The target is a CdiI immunity protein domain-containing protein from Mycobacteriaceae.

Target sequence: MTRADDFDNTSWKLRQFFGAYFHEDWSLDANDTEEVVEQYLAENRVSPEQAAKLAARIDQIIATHPESELKRVLFDTWGSYYAATAPETYATWLAEIAARFRQVT

Starting nanobody, numbered sequentially along the chain: DVQLVESGGGLVQPGGSLRLSCAASESISDPYYSAWYRQGPGEQRELVAVIISESLIKYADSVKGRFTISRDNAKNMVYLLMSNLRPEDTAVYYCNRGSNGPWGQGTQVTVSS

Predicted starting complex, target first:
Amino acid sequence: MTRADDFDNTSWKLRQFFGAYFHEDWSLDANDTEEVVEQYLAENRVSPEQAAKLAARIDQIIATHPESELKRVLFDTWGSYYAATAPETYATWLAEIAARFRQVT
Amino acid sequence: DVQLVESGGGLVQPGGSLRLSCAASESISDPYYSAWYRQGPGEQRELVAVIISESLIKYADSVKGRFTISRDNAKNMVYLLMSNLRPEDTAVYYCNRGSNGPWGQGTQVTVSS
Repeated sequence: MTRADDFDNTSWKLRQFFGAYFHEDWSLDANDTEEVVEQYLAENRVSPEQAAKLAARIDQIIATHPESELKRVLFDTWGSYYAATAPETYATWLAEIAARFRQVT
Repeated sequence: DVQLVESGGGLVQPGGSLRLSCAASESISDPYYSAWYRQGPGEQRELVAVIISESLIKYADSVKGRFTISRDNAKNMVYLLMSNLRPEDTAVYYCNRGSNGPWGQGTQVTVSS
């Protein structure tokens, strides 16, 4: 597996995370982002290595898009229905998720 | 768990500068990011700046180019350098290392002509 294939595999998994866990009715299954992320980690038995790769990919999303584009990008490219409201921004929402992934042991 | 104490606020004329400081009771390298928020009179708290890593910093559009966030991990300090201040920057400023973390009392910044 090349680095390009590994990057694409991580992006595919991240798309599955957003699409499956932040789907249109996600708030019927969970009260907040923390609960969603814990469900994902538990149900998929995510390893520390994989979680770190997911976190790094999230950082790239934050780094490559201004805040004004993030809602659209997250919906169109990543399948997320999450709606951030002040004081939360999409950047800090993503940073919280990445931070939790980096704590996987 | 972490206590964050803001300081450096005050009364300043439009166009002036202030440097806010945030002292953390524990290492801020453990937090995943550090941020400054503000809340103006009758307004909701809003993000002003966030530092996720040395190479990943974001600002609210209203302060971009005027404010600079930085941190000193060795001293457990987060800073907000505010330049070219405007009356609409009047608010209580809070530092935090996550949207779910505890909020301190904040530091008042008043920009008045």

All structures and binding outcomes here come from computational prediction, not from measurement.

## Mutant 1: Y32E, Y33P and S34L

The predicted effect of Y32E, Y33P and S34L on binding is a large impairment. In the starting binder's CDR1, Y32 hydrogen-bonds to the target's Q103, while Y33 lies against the target's T92, A95 and E96 and hydrogen-bonds to E96. S34 has no stable contact. The mutant cannot be placed reliably on the target, and with simultaneous changes we cannot say which is responsible.

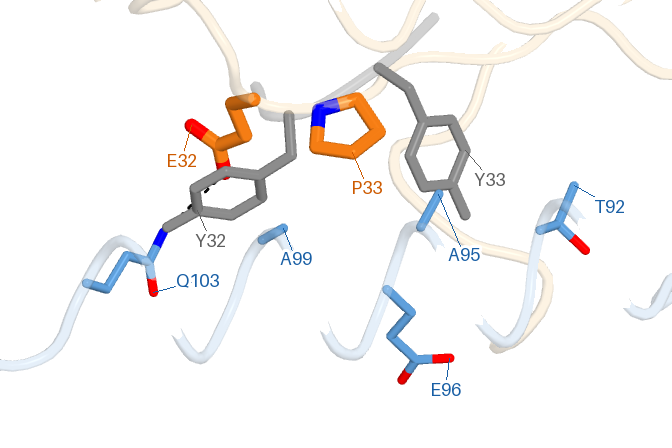
Y33P and Y32E near target T92, A95, E96, A99 and Q103, with old side chains gray, new ones orange and target residues blue. In every panel, a dashed line is a polar contact in that particular model; a bond that most other predictions lack is treated as absent in the text.

## Mutant 2: Y32W, I52M and N100Q

Y32W, I52M and N100Q may render the binder far less potent than the incumbent, still the starting design. Besides replacing Y32, they alter I52 in CDR2, which sits against the target's I62 and A95, and N100 in CDR3, which only grazes the target's E34. Each swap looks conservative, yet together they leave no dependable binding mode.

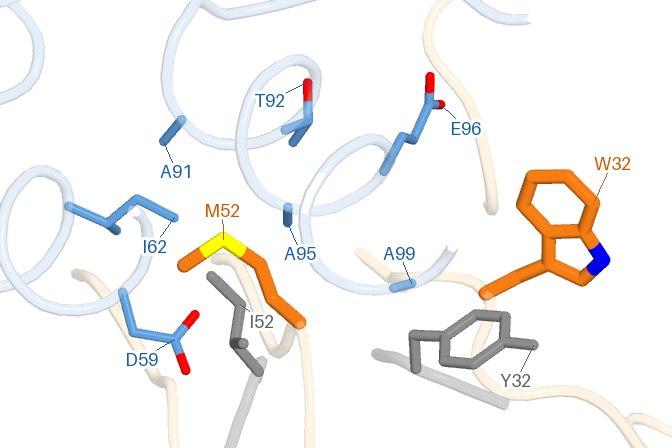
I52M and Y32W near target D59, I62, A91, T92, A95, E96 and A99.

## Mutant 3: Y32E

Y32E alone presumably makes the binder far inferior to the incumbent. The tyrosine that reached the target's Q103 becomes a shorter, negatively charged residue, and the complex becomes uncertain. Losing the ring may matter, as may adding a carboxylate near an already acidic surface. This mutation would have sufficed to sink the first mutant.

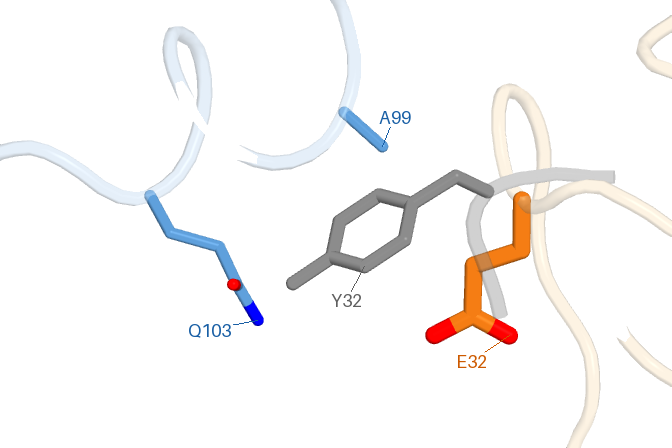
Y32E laid onto the earlier design's pose, near target A99 and Q103.

## Mutant 4: V50Y

Under V50Y, predicted affinity drops sharply. V50, in CDR2, rests against the target's T92, and with tyrosine there the binder finds no convincing position. My inference is that the space suits a small side chain and a ring would hold the surfaces apart.

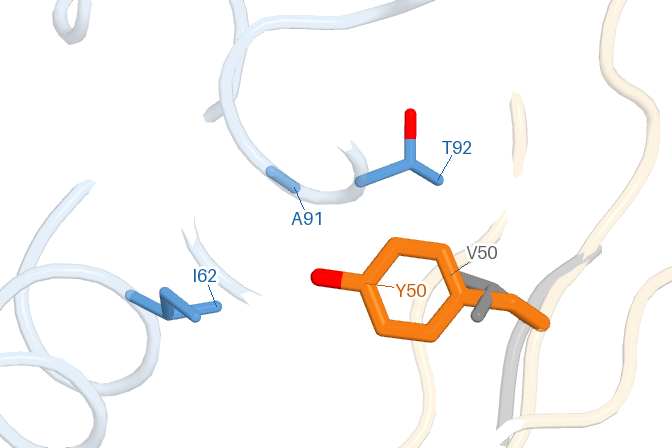
V50Y laid onto the earlier design's pose, near target I62, A91 and T92.

## Mutant 5: Y32I

Y32I probably impairs binding severely. Isoleucine cannot make the tyrosine's hydrogen bond to the target's Q103, and again no reliable complex emerges. Since a neutral replacement fails as well, charge cannot be the whole story at 32. The tyrosine's shape or hydroxyl seems to matter.

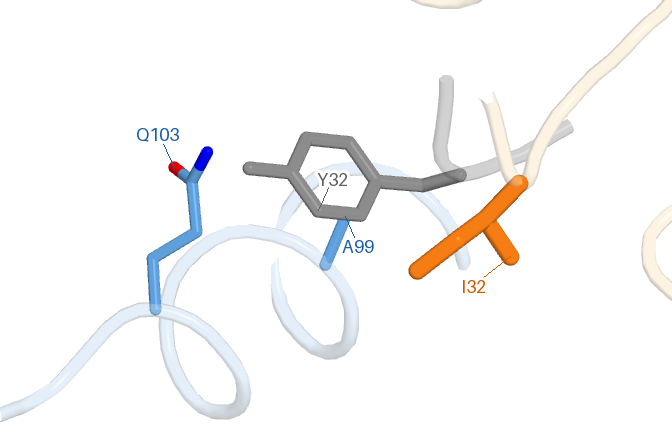
Y32I laid onto the earlier design's pose, near target A99 and Q103.

## Mutant 6: K58R

K58R may leave the binder much less potent than the incumbent. K58, in CDR2, lies along the target's I62 and hydrogen-bonds to the backbone of I62 and H65, where a helix gives way to a loop. Arginine keeps the charge but yields no trustworthy placement. Perhaps the backbone carbonyls there suit lysine's compact ammonium better than a broad, flat guanidinium.

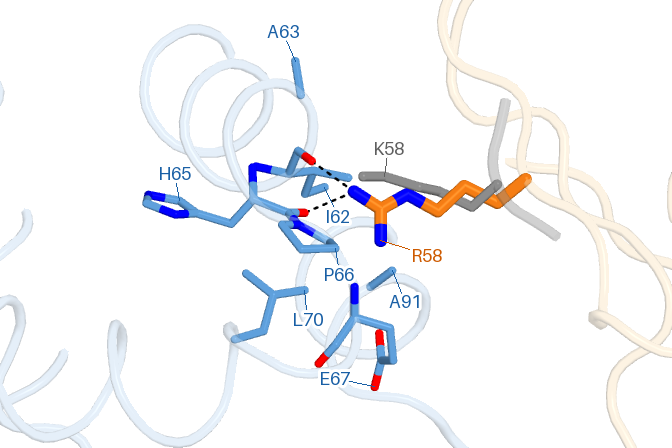
K58R near target I62, A63, H65, P66, E67, L70 and A91.

## Mutant 7: Y33G

Y33G presumably makes a far weaker binder than the incumbent. Glycine gives up the tyrosine's contact with the target's T92, A95 and E96, including the hydrogen bond, and the binding mode is left undefined. It also frees the backbone, so lost surface and a looser CDR1 are both plausible causes.

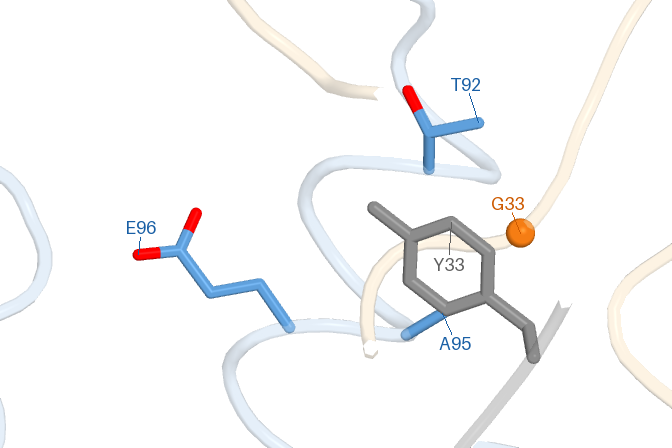
Y33G near target T92, A95 and E96.

## Mutant 8: Y33P

Under Y33P alone, predicted affinity rises sharply, and this mutant becomes the incumbent. Proline still meets the target's A95 and E96, though the tyrosine's contact with T92 and hydrogen bond to E96 are gone. Elsewhere, the binder's S99 now touches the target's E88 and hydrogen-bonds to T92, and the binder's W103 reaches the target's P87.

So the tyrosine is dispensable, but simply removing it, as glycine did, is not enough. Proline may stiffen CDR1 in a useful shape while letting the rest of the binder settle closer. The same mutation was present in the first mutant, where its companions masked it.

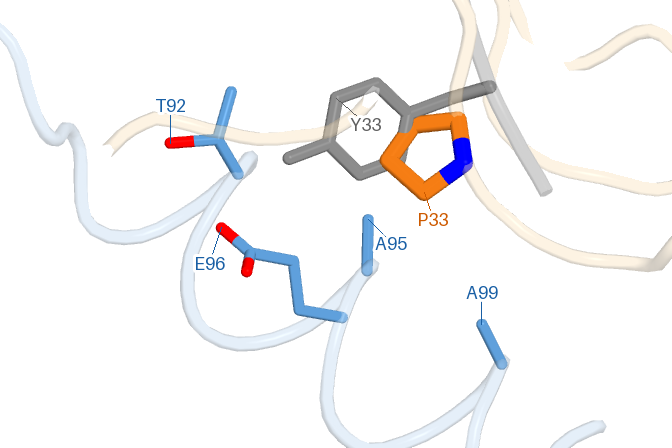
Y33P near target T92, A95, E96 and A99.

## Mutant 9: P33L

P33L is a probable impairment of binding. Leucine keeps proline's contacts with the target's A95 and E96 and extends to T92, but the binder's S99 loses its hydrogen bond to T92. Covering more of the helix does not help, which fits the idea that proline contributes through backbone shape.

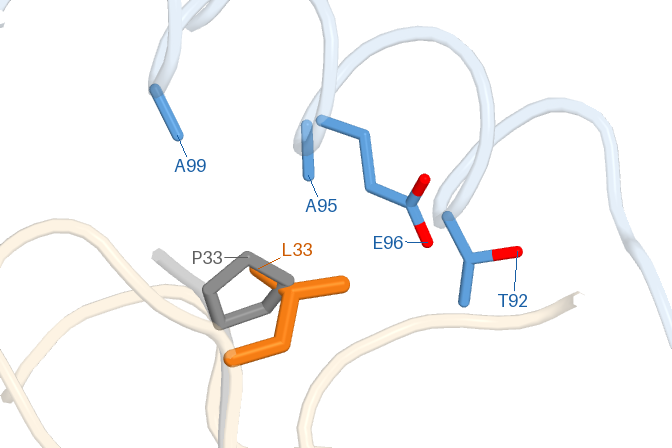
P33L near target T92, A95, E96 and A99.

## Mutant 10: N100K

N100K may render the binder more potent than the incumbent, and it is carried forward. The asparagine in CDR3 only brushed the target's E88. Lysine brushes the target's D32 and E88, and the hydrogen bond from the binder's S99 to T92 disappears. These contacts hardly explain a gain, although a positive charge near acidic residues could help without a fixed partner.

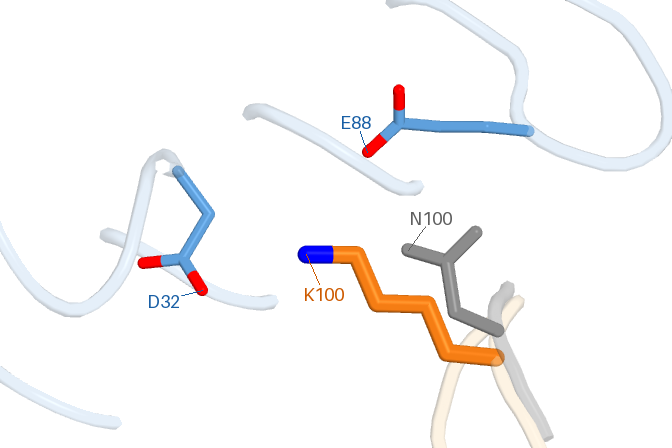
N100K near target D32 and E88.

## Mutant 11: P33H

P33H presumably leaves the binder far inferior to the incumbent. In the current complex, P33 rests on the target's A95. Histidine touches both A95 and E96, but the binder's nearby P31 loses contact with the target's R102. A bulkier residue without proline's backbone constraint may be shifting the loop.

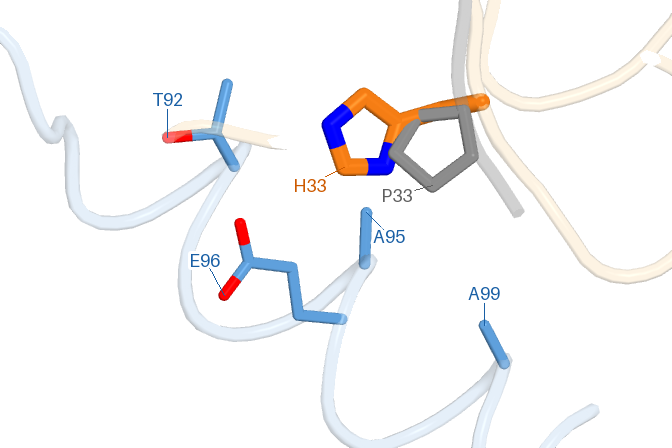
P33H near target T92, A95, E96 and A99.

## Mutant 12: P33V

Under P33V, predicted affinity falls. Valine keeps the contact with the target's A95 and adds E96, so the contacts do not account for the loss. Because valine is close to proline in size and also nonpolar, this is the best hint that the ring's grip on the backbone is what counts.

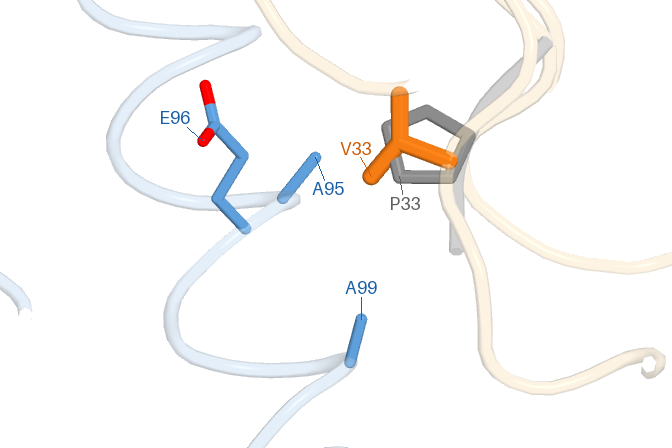
P33V near target A95, E96 and A99.

## Mutant 13: I52E

I52E probably brings a large loss of binding. The binder's I52 sits against the target's I62 and A95, a nonpolar patch formed by neighboring helices, and with glutamate the complex can no longer be modelled with assurance. Burying a carboxylate there should be costly, and the target's nearby D59 may repel it.

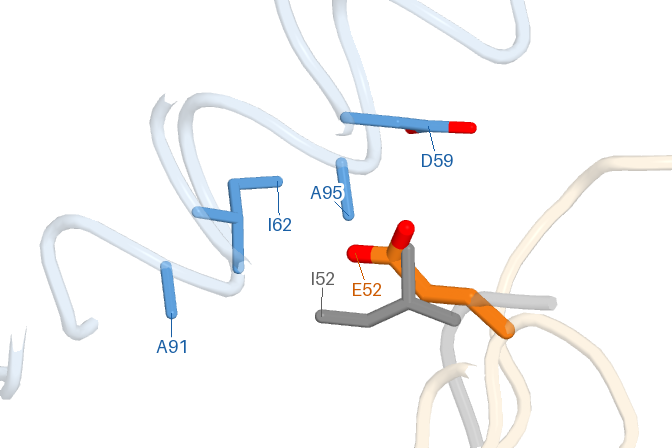
I52E laid onto the earlier design's pose, near target D59, I62, A91 and A95.

## Mutant 14: P31I

P31I may make the binder less potent than the incumbent. P31, in CDR1, lies against the target's A99, R102 and Q103, whereas isoleucine keeps A99 and R102 but lets go of Q103. That lost contact could be the cause, or this proline too may help shape the loop.

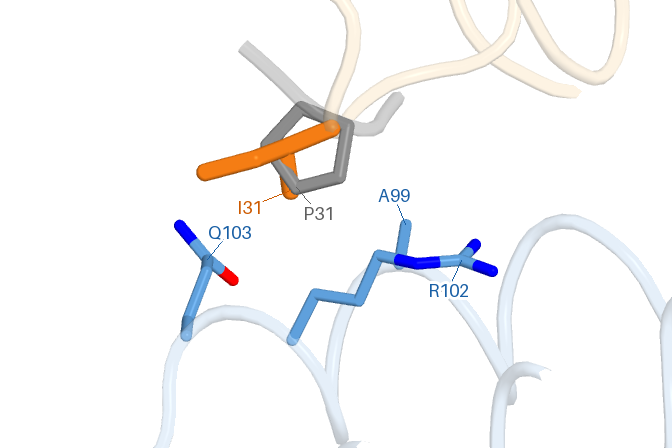
P31I near target A99, R102 and Q103.

## Mutant 15: S34T, S53T and G98L

S34T, S53T and G98L together presumably make the binder superior to the incumbent, and all are kept. Position 34 has no stable target contact as serine or threonine, and position 53, in CDR2, only skims the target's D59 either way. In CDR3, G98 scarcely reached the target's E96, but leucine lies across T92, A95 and E96, the patch Y33 once covered. CDR1 also adjusts: P33 gains the target's A99, while P31 leaves A99, R102 and Q103.

The leucine is the most visible change, but it was not tried alone, and the threonines could contribute from within the binder.

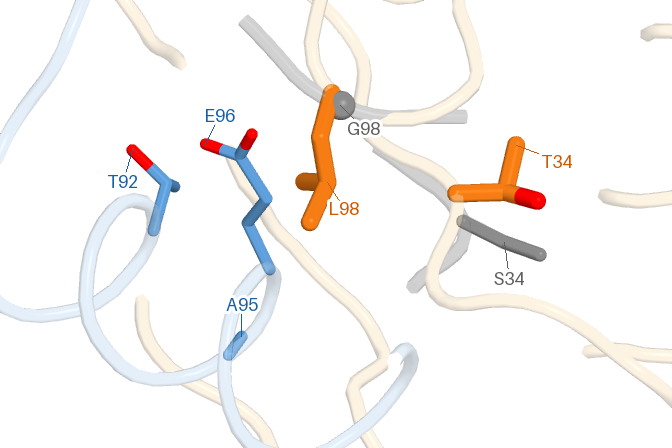
G98L and S34T near target T92, A95 and E96.

## Mutant 16: L98Q

Under L98Q, predicted affinity declines. Glutamine gives up leucine's hold on the target's T92 and A95 and only just reaches E96, and the binder's P33 loses A99. The binder's S99 gains contact with the target's E88 and hydrogen bonds to E96, evidently without making up the difference. This supports a nonpolar side chain at 98, though it does not tell us what the threonines add.

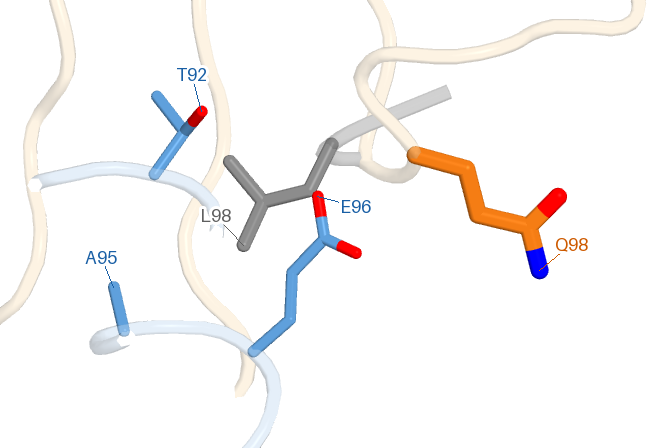
L98Q near target T92, A95 and E96.

## The final design

The best design overall is mutant 15, which carries Y33P, S34T, S53T, G98L and N100K. It is predicted to bind far better than the start, with a confidently modelled interface.

Final sequence: DVQLVESGGGLVQPGGSLRLSCAASESISDPYPTAWYRQGPGEQRELVAVIITESLIKYADSVKGRFTISRDNAKNMVYLLMSNLRPEDTAVYYCNRLSKGPWGQGTQVTVSS

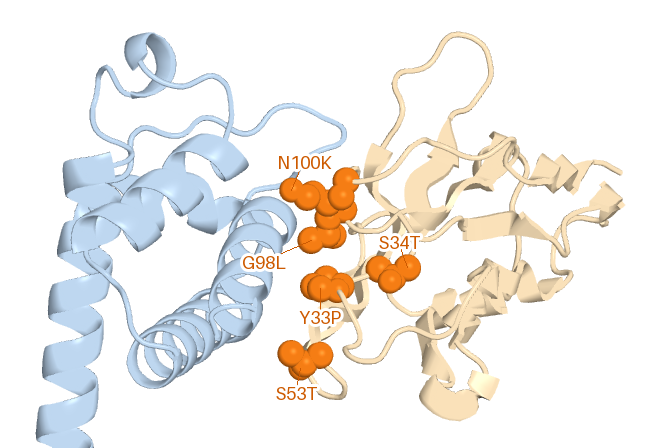
The whole final complex, with the target pale blue, the binder pale orange and the side chains that differ from the start as orange spheres.

## What this target wants

The predictions favor compact nonpolar side chains against the target helix bearing T92, A95, E96 and A99. The binder's L98 covers T92, A95 and E96, V50 meets T92, and I52 spans A95 and the neighboring helix's I62. The binder's L56 extends that contact over D59, I62 and A63. In the framework, Y37 and R45 rest on the target's P87, and L47 on T89 and T92, although these positions and L56 were never varied.

In CDR1, the predictions favor proline at 33 over every alternative tried, and proline over isoleucine at 31, at least before the last accepted mutations. Tyrosine is the preferred residue at 32. In the final complex both Y32 and P33 lie against the target's A99, and Y32's original hydrogen bond to Q103 is no longer seen.

Lysine is favored at both 58 and 100. K58 hydrogen-bonds to the target backbone at I62 and H65 and touches I62 and A91, while K100 ends up in a salt bridge with the target's E96.

The predictions argue against glutamate at 32 or 52, isoleucine at 32, a bulky ring at 50, arginine at 58, glutamine at 98 and giving up the proline at 33. Extra contacts alone are a poor guide here, since several mutants touch more of the target at the mutated position and are still expected to bind less well.